# A minibinder against a DUF3806 domain-containing protein from Niabella

The binder covers a surface of this Niabella DUF3806 domain-containing protein where a largely hydrophobic helix is flanked by loops bearing both polar and nonpolar side chains. All structures and binding effects described here come from computation, and none has been measured.

Target sequence: MDIEIISSEEQAEITALNKAFLEENSAAGKEAILSAVYRSVDLLKHAALSADELNDRCFKTGAAYGTLIRSAFGWDWFKIKNNNQFAYAVCTPGLSYGIQVFHYFNLLLTTDKVNNTVLLFNMIRDLNDPAGNKPITFLV

Starting binder, 64 residues: KKVIFSYSSSSDDYDYVTVRNGGPEAIKTFLDFFDKHVKEFEEVEDFRAAAIEYFREKGYEVEE

This is the structural model for those sequences.
């Protein structure tokens, strides 16, 4: 498993997705953004979405949630490489913990997984982040 | 091994019953408990009590 900071191009794509989410939901400020993420999941779990709409929603909502975690708690965006596959995650600075946000929102929207977005956000606030001694733990 | 259960009242909101001090295993354990059991409770106080009992059964010392 290889973990590297995302490129500036990748960051620009995530920034654009986040901006689109915030504009679509008229959300400003951390509390309002978290609420908008929660409501978006709750609404969309009951909607009939095309594959393209689902993918778009996973990317936008995941970008907003990950960006919120970055700004609220000082986490950052990484790509996680394993063999020929990779995923984007927000991770603690010490790389002890991560959340693969796009996968997480895909599960929330495509399965019966309970919408624990607010609970997760509330529990990661005070995580202890010891550097450098184990494989990263993905929380979801 | 010790966890601290916190409860910040924005009233009846189950998402504000949280666990800390137990590391990633406690977080994952509580997320799993929440996912499986939160809809089984009409009152947040009953949910919190069940979660605390669950953690004690798993061998945690629980501080409230």

A binder loop carrying D15, Y16 and T18 lies along target helix residues V118, L119, N122 and M123. The binder's first helix runs from P24, beside target Y97 and T137, to F34 and D35, beside target V114. Each candidate is made from the baseline, the best design so far, and compared with it.

## The binder loop and the target helix

T18→S + F34→L is predicted to diminish binding greatly. S18 keeps target M123 but loses N122, while L34 keeps target V114 but loses N116 and L119. The backbone hydrogen bond from binder D15 to target N122 also disappears. Both side chains shrink, and either could be responsible.

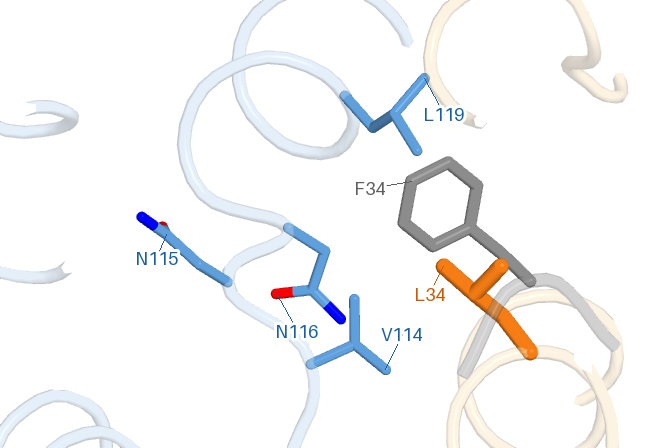
F34→L beside target V114, N115, N116 and L119, with the old side chain gray, the new one orange and target residues blue. The close-ups each come from a single predicted structure, whose polar contacts are dashed; the discussion ignores those that don't recur across predictions.

With D15→W + K39→R, the candidate is a poorer predicted binder. Tryptophan retains target V118 and L119 and reaches target Y38, but the hydrogen bond to N122 goes, as does the packing of binder Y16. R39 only grazes target D112 and V114. The added surface apparently fails to repay these losses.

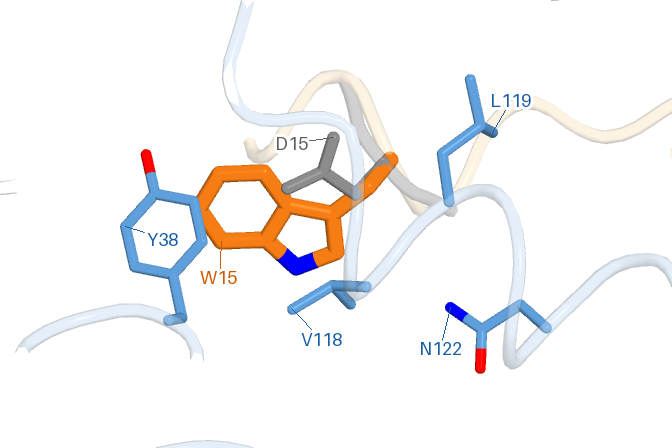
D15→W with target Y38, V118, L119 and N122.

## The binder helix and its neighboring loop

After V17→A + F30→R, the modelled interface deteriorates sharply. In the baseline, F30 rests against target L119 and M123, and V17 brushes L119. The candidate cannot be placed reliably, so its contacts are unknown, although a charge facing those nonpolar residues is a plausible cost.

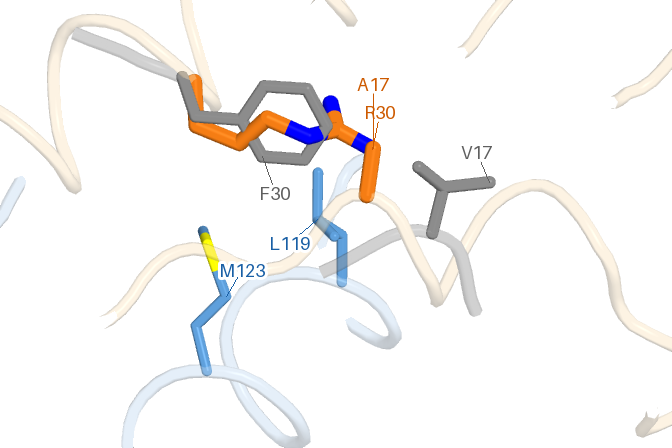
V17→A + F30→R near target L119 and M123.

I27→L + D35→Y gives a much poorer predicted binder, with no dependable binding arrangement. The original I27 meets target L127, and D35 meets target V114. Altered branching or the bulky ring might spoil the fit, but their effects cannot be separated.

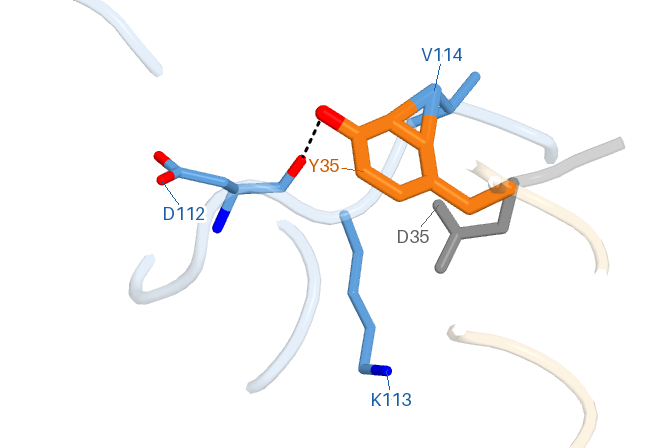
D35→Y beside target D112, K113 and V114.

L31→W + D35→V leaves predicted binding about the same, though the binder sits differently. L31 touches target N116, L119, L120 and M123, whereas W31 meets M123, D126 and L127. Binder position 35 moves from target V114 to Y97 and L139. New nonpolar contacts may offset those lost, and the starting design remains the baseline.

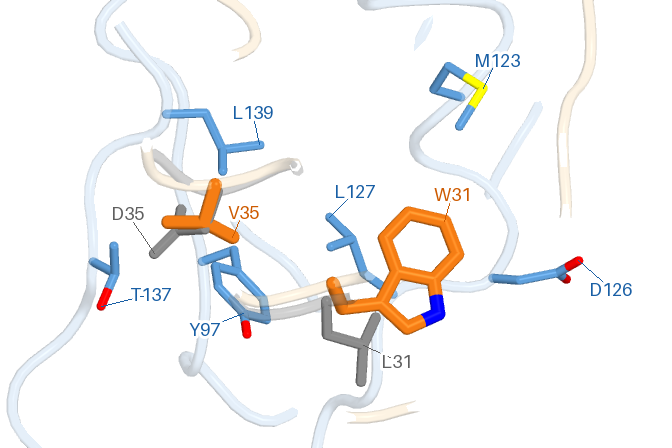
L31→W + D35→V, with the old binder laid onto the new pose, among target Y97, M123, D126, L127, T137 and L139.

Y16→E + V17→S is predicted to diminish binding. Tyrosine lies against target V118 and N122, but glutamate only skims L119 and N122. S17 gains target M123 while binder T18 loses it. Removing the ring may matter, as may the wider reshuffling of loop contacts.

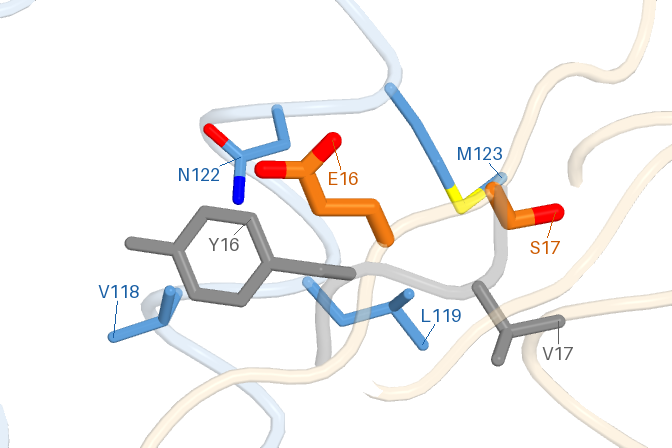
Y16→E + V17→S along target V118, L119, N122 and M123.

For D15→L + K28→L, the modelled interface deteriorates severely, and the binder's position becomes uncertain. Baseline D15 touches target V118 and L119 and hydrogen-bonds to N122, while K28 just reaches target T137, F138 and L139. Aspartate may support a loop shape that leucine does not, though neither mutation is tested alone.

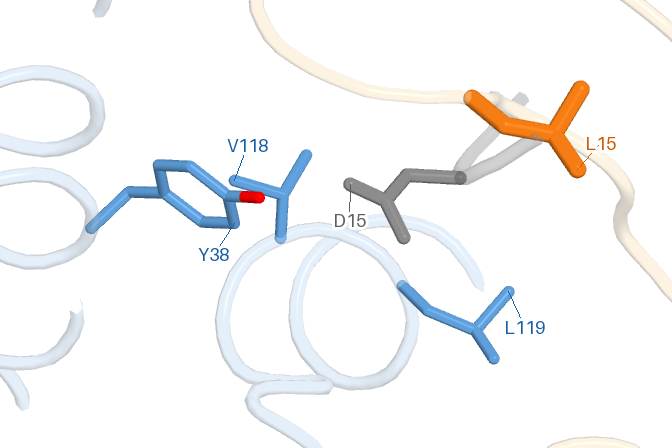
D15→L near target Y38, V118 and L119.

## The binder helix between the target loops

I27→T + F34→Y is predicted to boost binding and becomes the baseline. Position 27 trades target L127 for L139, and Y34 keeps the phenylalanine's contacts with target V114, N116 and L119. A ring with a hydroxyl may suit this partly polar site, but no new hydrogen bond appears, and the contacts do not clearly explain the gain.

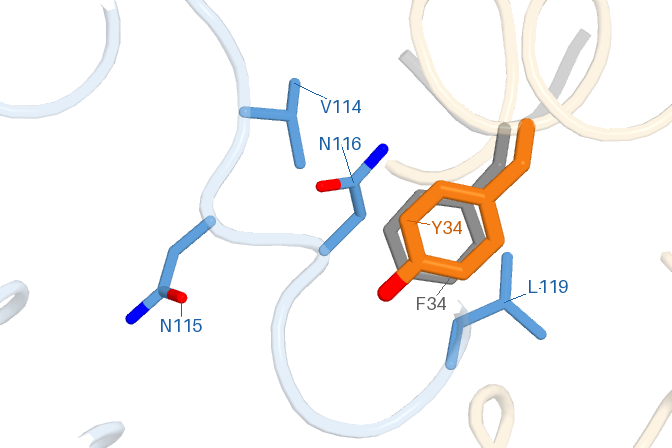
F34→Y beside target V114, N115, N116 and L119.

The candidate bearing Y34→Q + K39→R is a far poorer predicted binder and finds no convincing placement. Glutamine keeps polarity but removes the ring lying against target V114, N116 and L119. Since K39 hardly reaches target V114, losing the ring seems the likelier cause.

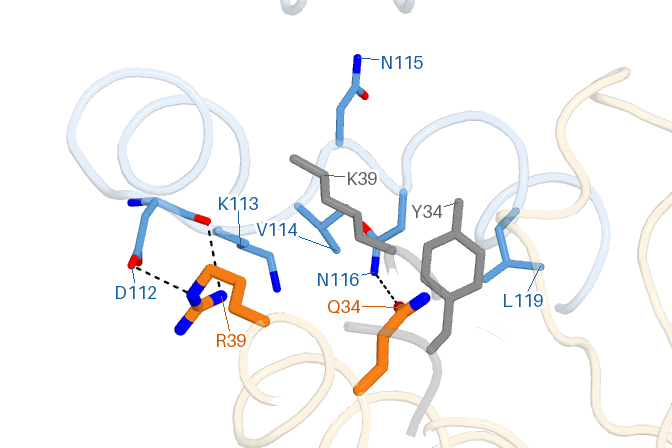
Y34→Q + K39→R with target D112 through N116 and L119.

With P24→A + F30→L, the modelled interface improves, and both mutations are carried forward. A24 retains target Y97 and T137, L30 retains target L119 and M123, and binder L31 recovers a contact with target N116. The smaller nonpolar residues may let the helix settle better, though neither can be credited alone.

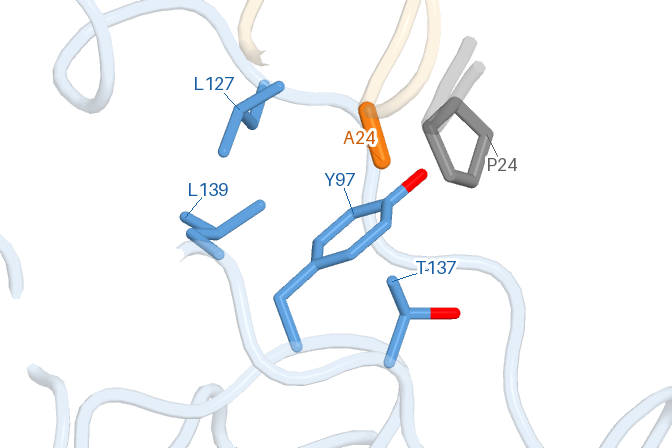
P24→A among target Y97, L127, T137 and L139.

Y16→F + Y34→G is predicted to diminish binding strongly, leaving no trustworthy model of the complex. Y16, which meets target N122, loses only its hydroxyl. Glycine removes the whole side chain facing target V114, N116 and L119 and tends to loosen helices, so it is the more probable culprit.

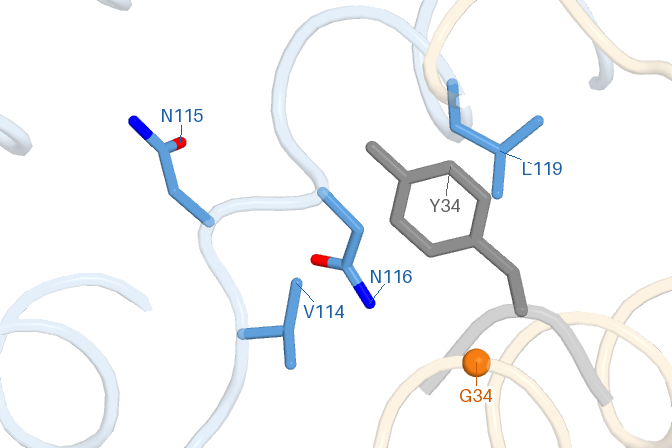
Y34→G beside target V114, N115, N116 and L119.

T27→I + K28→M yields a better predicted binder and a new baseline. T27 by now touches target M123, and the restored isoleucine extends to I124 and L127 as well. M28 keeps target L139 but gives up the lysine's hydrogen bond to the backbone of target F138. Broader hydrophobic contact plausibly outweighs that loss.

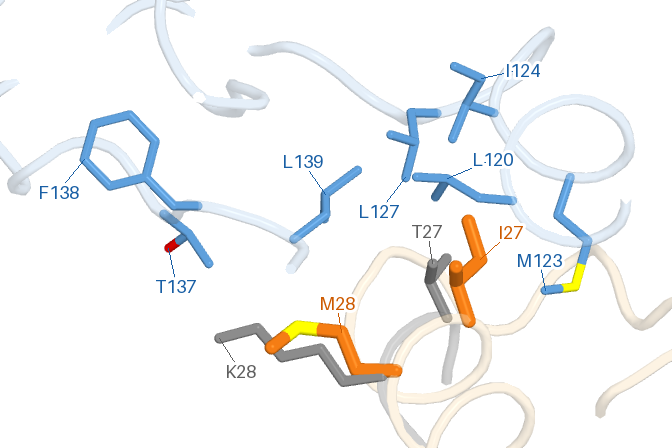
T27→I + K28→M with target L120, M123, I124, L127, T137, F138 and L139.

## Around target N122 and N116

Under Y16→S + V19→D, the modelled interface deteriorates greatly. Position 16 meets the target only lightly before and after, and D19 loses valine's faint contact with target M123. The damage may be indirect: binder D15 loses target V118 and its hydrogen bond to N122, while binder T18 leaves M123.

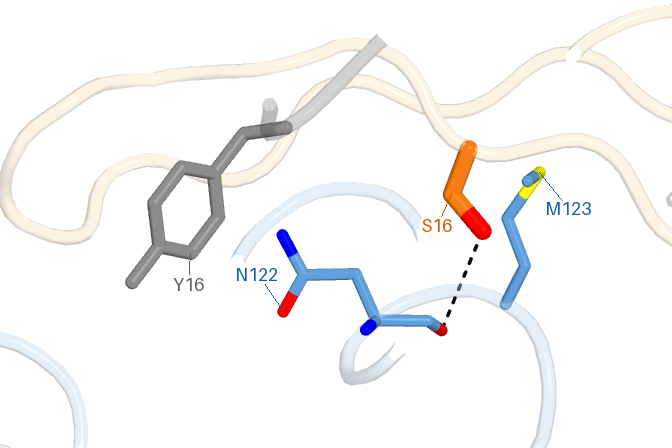
Y16→S near target N122 and M123, with the old binder laid onto the new pose.

D15→L + Y34→F makes a much poorer predicted binder. L15 holds neither target V118 nor the bond to N122. F34 preserves the ring's contacts, but binder D35 exchanges its salt bridge with target K113 and hydrogen bond to N116 for simple contact with K113 and a bond to the V114 backbone. Both regions may contribute to the decline.

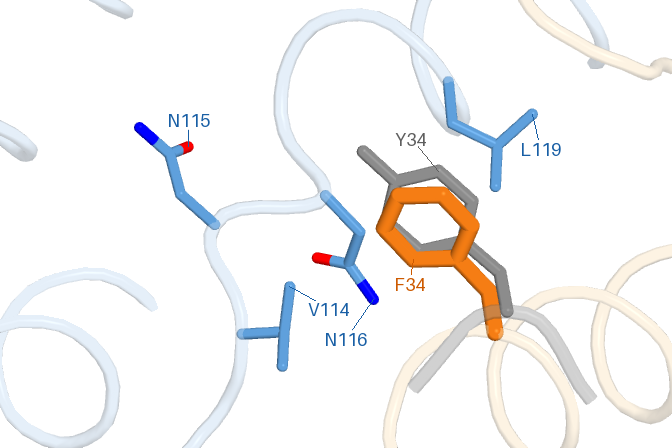
Y34→F beside target V114, N115, N116 and L119.

T18→P + V19→F is predicted to diminish binding steeply. F19 engages target M123 more fully than valine, but P18 loses threonine's contact there, and binder D15 again releases target V118 and N122. The salt bridge from binder D35 also goes. Proline's constrained backbone or the larger ring could distort the loop.

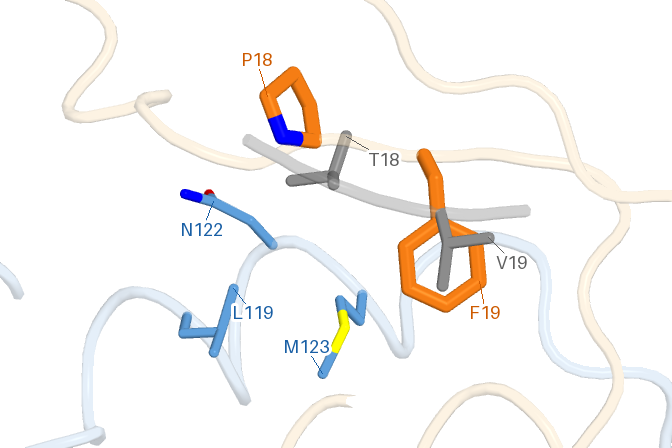
T18→P + V19→F along target L119, N122 and M123.

V19→W + Y34→W produces a far poorer predicted binder that cannot be positioned with confidence. V19 lies just within reach of target M123, and Y34 fits against target V114, N116 and L119. Tryptophan may be too large at either site.

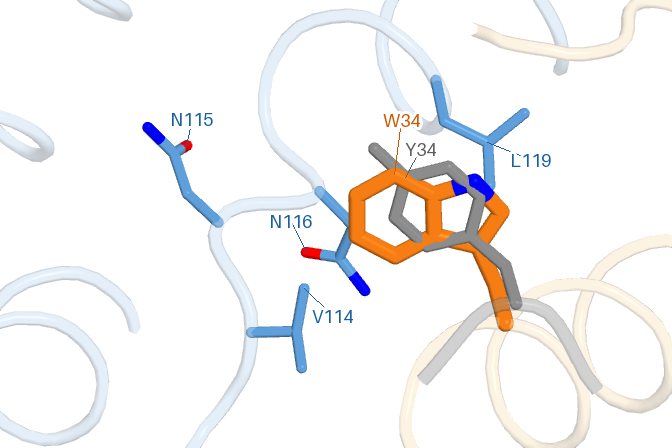
Y34→W beside target V114, N115, N116 and L119.

## The whole interface

The best design carries P24→A + K28→M + F30→L + F34→Y, with position 27 back to isoleucine. It is a far better predicted binder than the start, and its interface is modelled with confidence.

Final binder: KKVIFSYSSSSDDYDYVTVRNGGAEAIMTLLDFYDKHVKEFEEVEDFRAAAIEYFREKGYEVEE

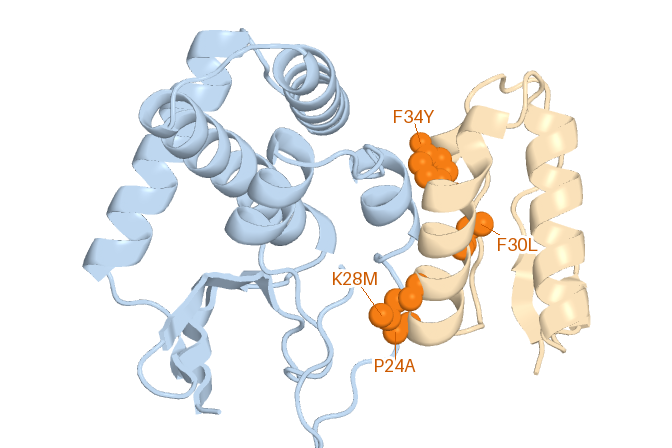
The final complex, with the target pale blue, the binder pale orange and side chains that differ from the start as orange spheres.

The predictions favor a binder helix with an aliphatic center: I27, L30 and L31 together cover target L119, L120, M123, I124 and L127. On one side, they favor small A24 against target Y97 and nonpolar M28 against target L139. On the other, they favor Y34 against target V114, N116 and L119, with acidic D35 pairing with target K113 and hydrogen-bonding to N116. In the binder loop, the preferred arrangement keeps D15 against target V118, its backbone bonded to N122, and T18 against target M123.

Because every mutation comes paired, the cautions are inferences. The predictions disfavor charge at binder position 30, a nonaromatic residue or tryptophan at 34, and large hydrophobic replacements for D15. They also disfavor disturbing positions 16 to 19, where even residues that scarcely meet the target may hold the loop in place.